The target is an Abi-like protein from Prevotellaceae.

Target sequence: MTRPFNKHYSSPRISQYFDLQIKPFESWLTIITLTRNACCHHAHVWNKRNTIRAMIPNTMLRPWITLPTDSLRIYFNLCIIKYFVDVISQNNHMKKNLLDLLAQFPNIDIQAMGFPSNWEQEPIWQN

Starting binder: MDDELKEEIEEKLEFLEENSDNEDVKNLKRIFEEVDEELEDDEDEVEFYAALALLTVIEILGFDGGKGKEFLKRLLFGDEQ

A model of the two together, with the target as the first chain:
Amino acid sequence: MTRPFNKHYSSPRISQYFDLQIKPFESWLTIITLTRNACCHHAHVWNKRNTIRAMIPNTMLRPWITLPTDSLRIYFNLCIIKYFVDVISQNNHMKKNLLDLLAQFPNIDIQAMGFPSNWEQEPIWQN
Amino acid sequence: MDDELKEEIEEKLEFLEENSDNEDVKNLKRIFEEVDEELEDDEDEVEFYAALALLTVIEILGFDGGKGKEFLKRLLFGDEQ
């Protein structure tokens, strides 16, 4: 007897492609969407904290963060986005583009955006 | 999946396929097809969020260099009206 197709509606194959359990995967999709929506509609959400906290897995199968990080700040959202980008494109330019932007705007307080000291050395940023 | 969102993703992927043999484009197409197929009959918000996340990844990758950086700038600093 074949299994009912309704099990496939929970997206377990897609989450496995990203090496994430289904619930963290769904949580991170929501965070990416909220980040995209905020950036594309209103500038006023710059330094605001997210109202939704991402579900953080206990164990990561891919490079991630090791430093204490506020999961309600934009830096954490960028780490989630970088994680997805790295799965799809192993030689992407996201880090280079981010560094170029930060160099163009040196007066921006990136610590207020959630960037820890030495963030560039975190495993997620070593591609 | 929202028909307008699906069409936008398909248009971006078709453009990339015509202009690249890049393995990243093949990965994106495979993931999009899995999202569309696996979540097609699901009215759950998960399908909508997966498509928007995929669109975000496509825009970050940028493929022409400058568009990905400009999109990342909007993510960091917002879109000023």

All structures here are computed, and each change in binding reflects how a model rates the variant's interface, not a measurement.

The first design makes binder substitutions I31L+Y49Q. I31 in helix 2 rests against target Y17, F18 and I88, and Y49 in helix 3 lies over target L29, T30 and T33. The design outperforms the start in silico and becomes the running best. L31 keeps the same partners, while Q49 gives up T33 and hydrogen bonds to T30. An amide may suit that polar spot, though either substitution could be responsible.

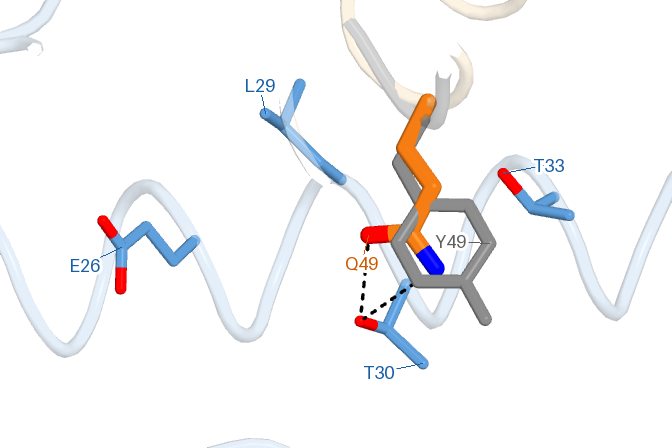
Y49Q beside target E26, L29, T30 and T33, with the old side chain gray, the new one orange and target residues blue. Each close-up shows one of several predicted models, with close polar atoms joined by dashes; the description keeps to bonds found in a majority of the models.

V35A+E80N changes a helix 2 valine touching target I14 and a loop glutamate with no steady contact. The predicted effect is negative. A35 still reaches I14 and N80 grazes target H44, but binder E34 and L39 lose I14, suggesting that alanine leaves this hydrophobic patch less well covered.

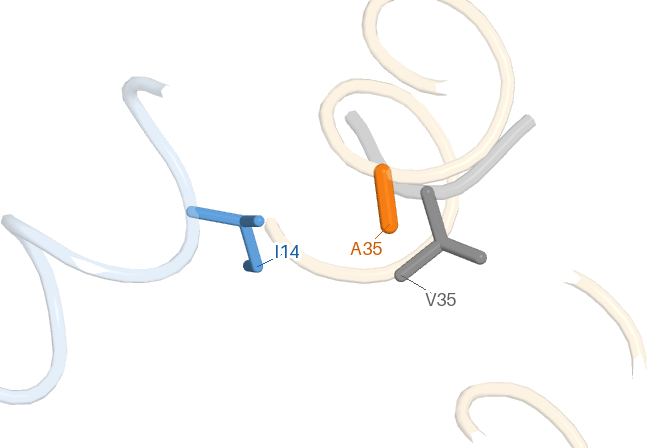
V35A beside target I14.

D44S+G65D alters two loop residues, neither in steady contact with the target. The pair is predicted to be advantageous and joins the running best. Neither new residue engages the target, so the contacts do not explain the gain.

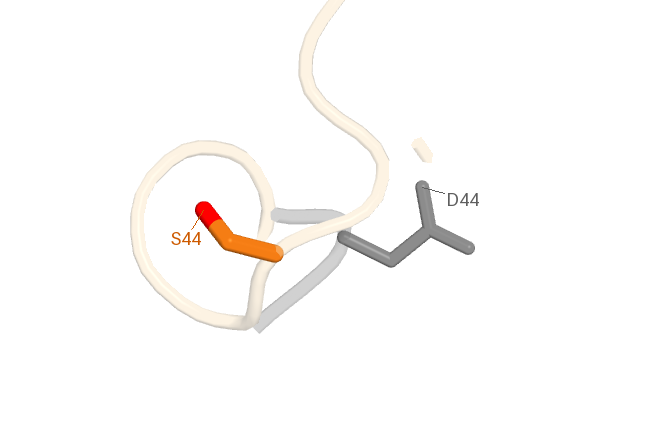
D44S, with no target residue close enough to draw.

In D24W+Q49E, the helix 2 aspartate hydrogen bonds to target S89, and the glutamine to target T30. This design underperforms badly in silico. The pose shifts, W24 settles against target Y17, F18 and I88, and E49 has no steady partner. The new hydrophobic contacts probably fail to make up for the lost hydrogen bonds.

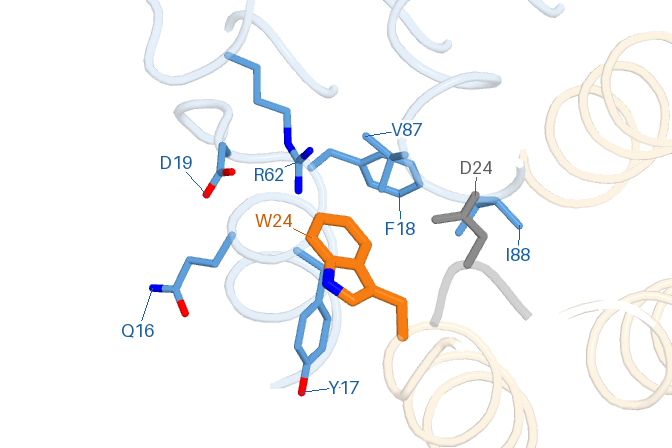
D24W near target Y17, F18 and I88, with the old binder laid onto the new pose.

L61F+K69S replaces a helix 3 leucine touching target S89 and N92 and a helix 4 lysine lying along target N97, D100 and L101. It is predicted to impair binding severely. In a shifted pose, F61 meets target I81, V85 and M94, and S69 only brushes N97. The ring may be too bulky, or the serine too short.

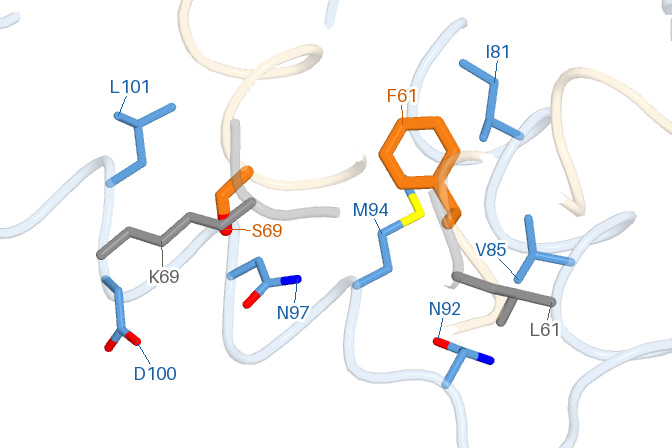
L61F+K69S among target I81, V85, N92, M94, N97, D100 and L101.

A50Q+G68L enlarges residues in helices 3 and 4 that only skim target L29 and N97, respectively. The predicted effect is strongly negative. Q50 presses on L29 and L68 on target M94 and N97, but the binder moves, losing its hydrogen bonds to target S89 and I88. There may be too little room for the added bulk.

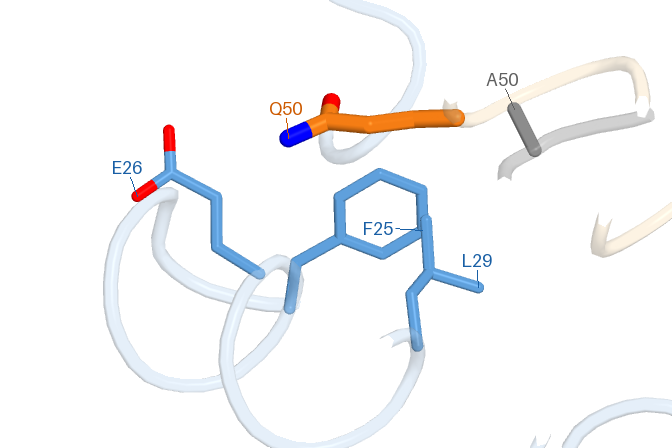
A50Q near target F25, E26 and L29.

Next is E38D+L52R. E38 in helix 2 hydrogen bonds to the backbone of target R13, and L52 in helix 3 sits against target T33 and R36. The combination is predicted to be very damaging. D38 only grazes target I14, apparently too short for the backbone bond. R52 hydrogen bonds to target N37 but brings a positive charge, likely repulsive, close to R36.

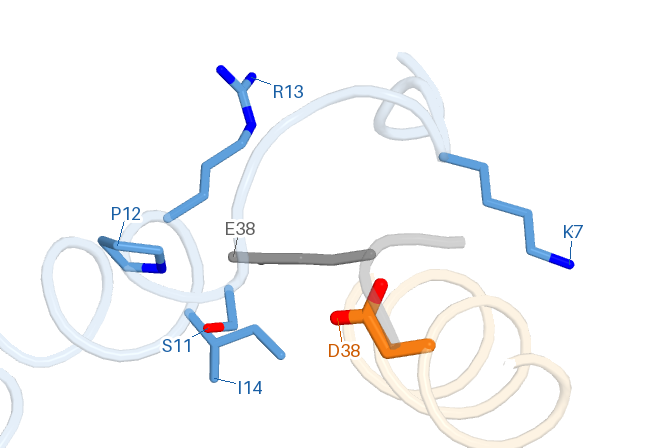
E38D near target S11, P12, R13 and I14.

E34R+L61Y swaps a helix 2 glutamate at the fringe of target R13 and I14, and the leucine against target S89 and N92. It underperforms the running best by a wide margin in silico. R34 makes only glancing contacts, Y61 keeps just S89, and binder T56 and I60 lose target I81 and V85, respectively. A ring at 61 may disturb the neighboring packing.

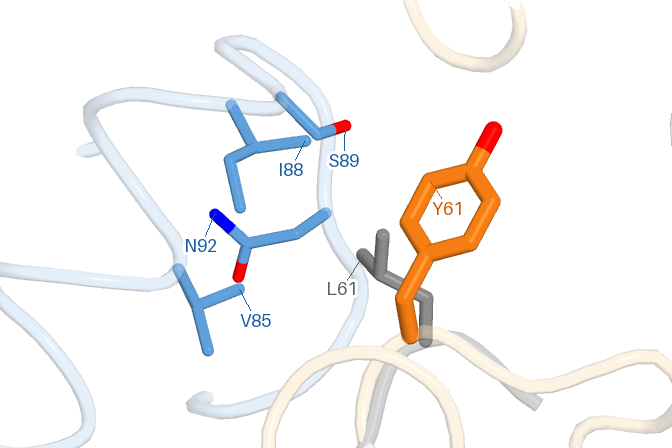
L61Y near target V85, I88, S89 and N92.

L52T+L75P replaces the leucine on target T33 and R36 and a helix 4 leucine on target C39. Binding is predicted to be greatly impaired. Both new residues keep those partners and P75 adds target T35, but binder T56 loses its hydrogen bond to R36. Proline and threonine both favor helices less than leucine does, which may be the cost.

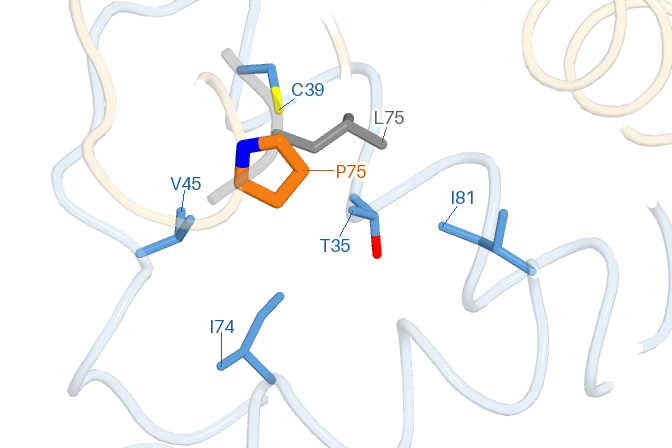
L75P near target T35, C39 and V45.

In A53M+L76I, the helix 3 alanine touches target I32 and F84, and the helix 4 leucine touches target L78 and M113. The predicted effect is positive, and both substitutions enter the running best. M53 extends to target F18 and L29 as well, while I76 retains only L78. Methionine filling hydrophobic space is a plausible reason, although it is not tested alone.

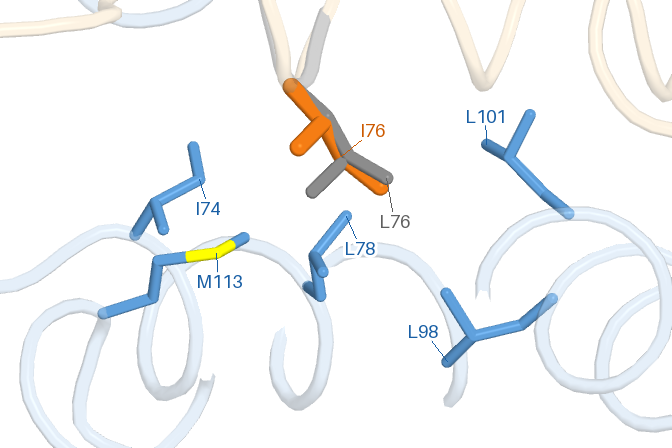
L76I near target L78, L98, L101 and M113.

D24F+L52E changes the aspartate bonded to target S89 and the leucine against target T33 and R36. The design is predicted to be highly damaging. F24 touches target I88 and S89 without the hydrogen bond, and E52 loses T33 and forms no salt bridge with R36. Charge matching apparently does not replace the lost interactions.

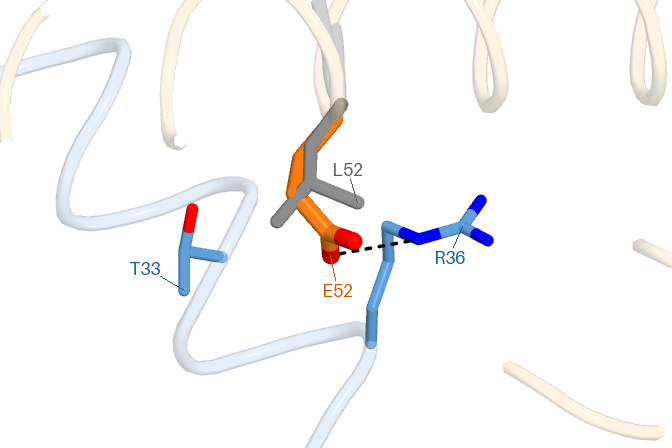
L52E beside target T33 and R36.

N27K+D41K involves a helix 2 asparagine that hydrogen bonds to the backbone of target I88 and a loop aspartate with no steady contact. The pair is predicted to be tolerated, with no clear gain, and is not kept. K27 preserves the bond and K41 stays free, which may explain why little changes.

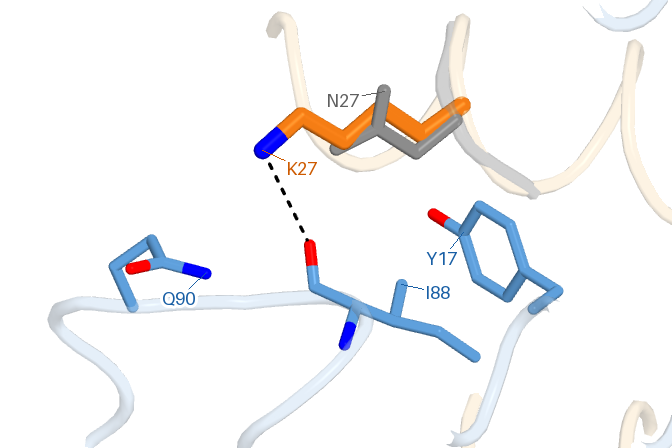
N27K near target Y17, I88 and Q90.

F71Y+F77E alters helix 4, where F71 touches target R36 and F77 nestles against target L101, F105 and I108. It underperforms in silico. Y71 moves to target C39, and E77 scarcely reaches F105. A carboxylate is probably a poor match for that nonpolar patch.

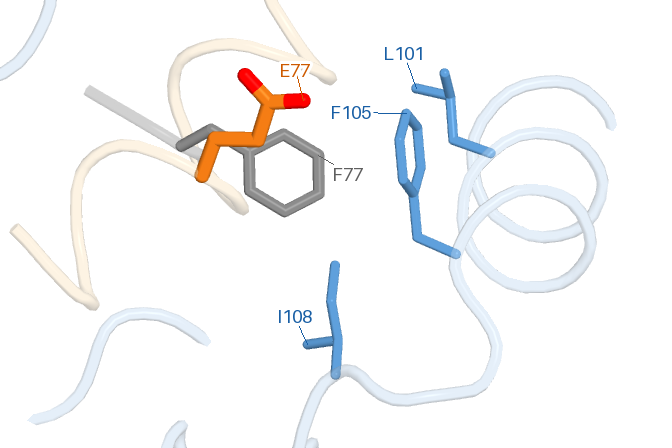
F77E near target L101, F105 and I108.

In E59R+L72K, the helix 3 glutamate forms a salt bridge with target R36, and the helix 4 leucine lies against target N97, L98 and L101. The predicted effect is sharply negative. R59 puts like charges together, and K72 only skims N97 and L101. Both repulsion and lost hydrophobic packing are likely costs.

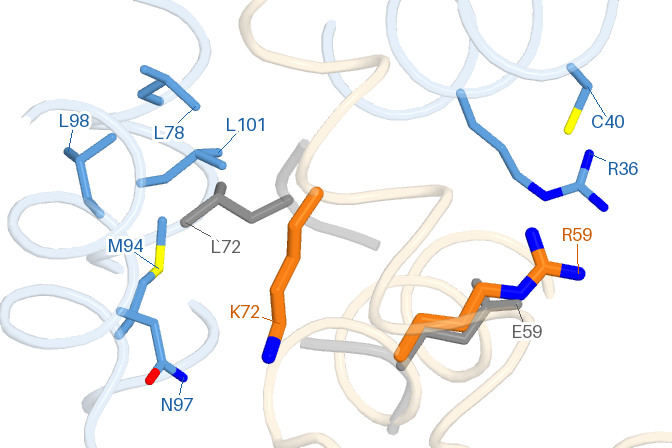
E59R+L72K with target R36, N97, L98 and L101 among the surrounding residues.

L55N+K73M changes a helix 3 leucine on target R36 and a helix 4 lysine on target L101 and F105. The predicted effect is neutral, and the running best stays. N55 hardly reaches R36 and M73 keeps only L101, so these contacts may be dispensable, unless the substitutions offset each other.

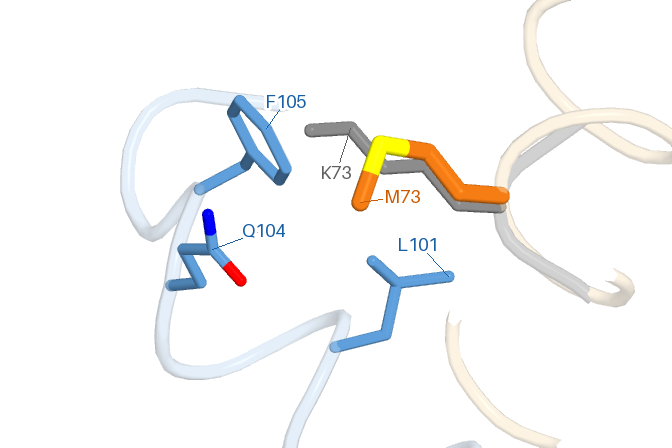
K73M near target L101, Q104 and F105.

L31Y+L61M replaces the leucine against target Y17 and I88 and the one against target S89 and N92. It is predicted to impair binding. Y31 adds target I14 and F18, but M61 loses N92 and binder L39 loses I14. The tyrosine may crowd its neighbors, or methionine may fit less well than leucine.

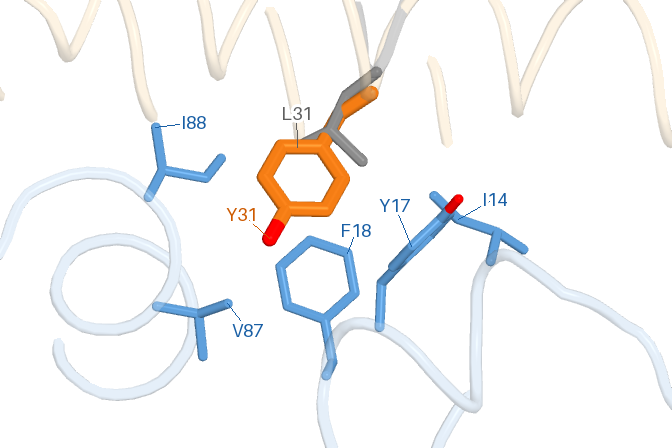
L31Y near target I14, Y17, F18 and I88.

E38I+E59A removes the glutamate bonded to the backbone of target R13 and I14 and the one paired with target R36. The design underperforms drastically in silico. The model cannot place the binder reliably, so new contacts cannot be read. Neither replacement can make the polar interactions that presumably anchor the complex.

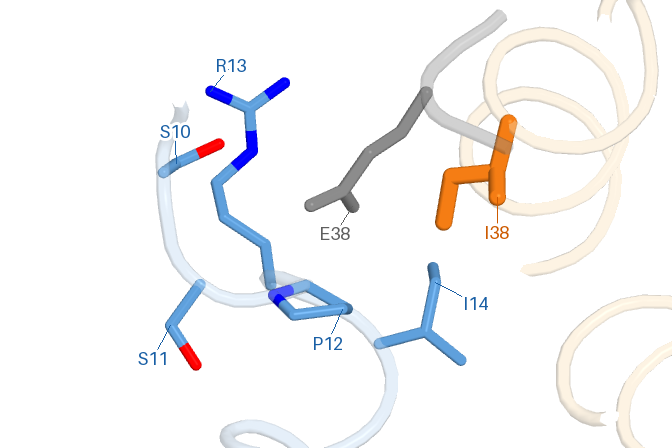
E38I near target P12, R13 and I14, with the variant laid onto the earlier design's pose.

D24N+E38A changes the aspartate bonded to target S89 and the glutamate bonded to the backbone of target R13 and I14. It is predicted to be damaging. N24 keeps its hydrogen bond, whereas A38 merely brushes target S10, making the lost backbone bonds the likelier cause.

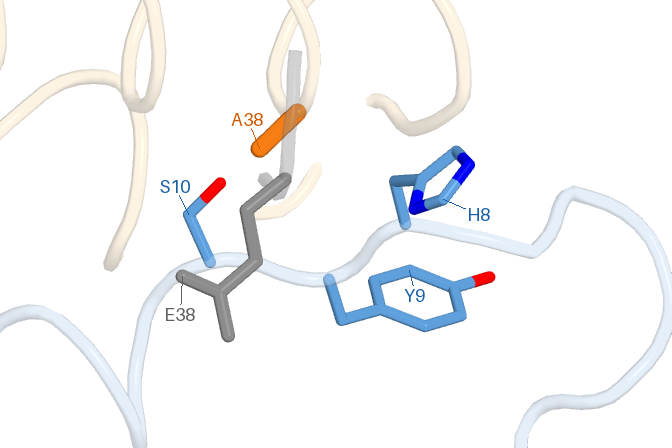
E38A near target H8, Y9 and S10, with the old binder laid onto the new pose.

E59A+R74K replaces the salt-bridge partner of target R36 and a helix 4 arginine that grazes target C39. The predicted effect is heavily negative. K74 rests on C39, but A59 has no steady contact, and binder E38 loses its backbone bonds. Since R74K is conservative, the missing salt bridge is the main suspect.

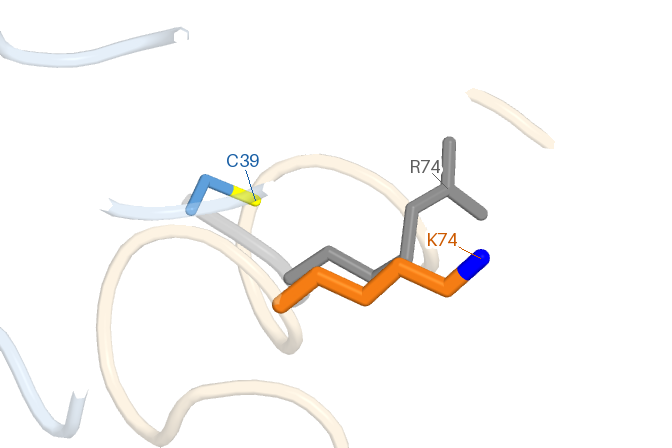
R74K beside target C39.

The best design overall carries I31L+D44S+Y49Q+A53M+G65D+L76I. It far outperforms the start in silico, and its interface is predicted with confidence.

Final binder: MDDELKEEIEEKLEFLEENSDNEDVKNLKRLFEEVDEELEDDESEVEFQAALMLLTVIEILGFDDGKGKEFLKRLIFGDEQ

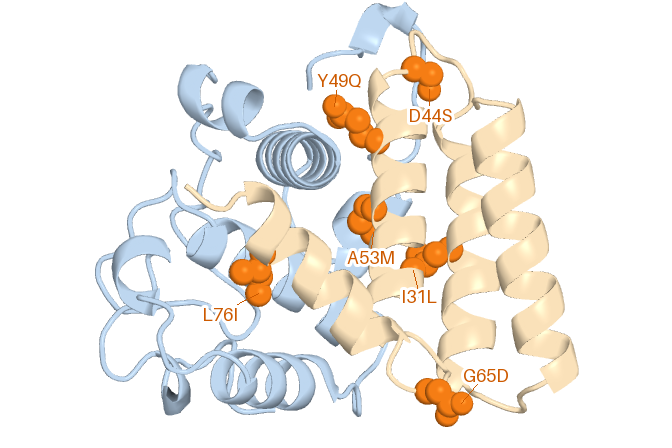
The final complex, with the target pale blue, the binder pale orange and side chains that differ from the start as orange spheres.

Because substitutions come in pairs, preferences at single positions are inferences. The predictions favor a binder with glutamate at 59 to pair with target R36, and glutamate at 38, long enough to reach the backbone of target R13 and I14. Hydrogen bonds from binder 24 to target S89, 27 to the backbone of target I88, and 49 to target T30 complete the polar anchors.

Between these, the predictions favor nonpolar binder side chains: leucine at 31 by target Y17 and I88, valine at 35 by target I14, methionine at 53 reaching target F18, L29, I32 and F84, and leucine at 52 and 61. In helix 4, they favor L72, L75, I76 and F77 covering target C39, L78, L98, L101, F105 and I108. They disfavor positive charge near target R36, charged replacements at binder 72 and 77, rings at 24 and 61, added bulk at 50 and 68 together, and proline in helix 4.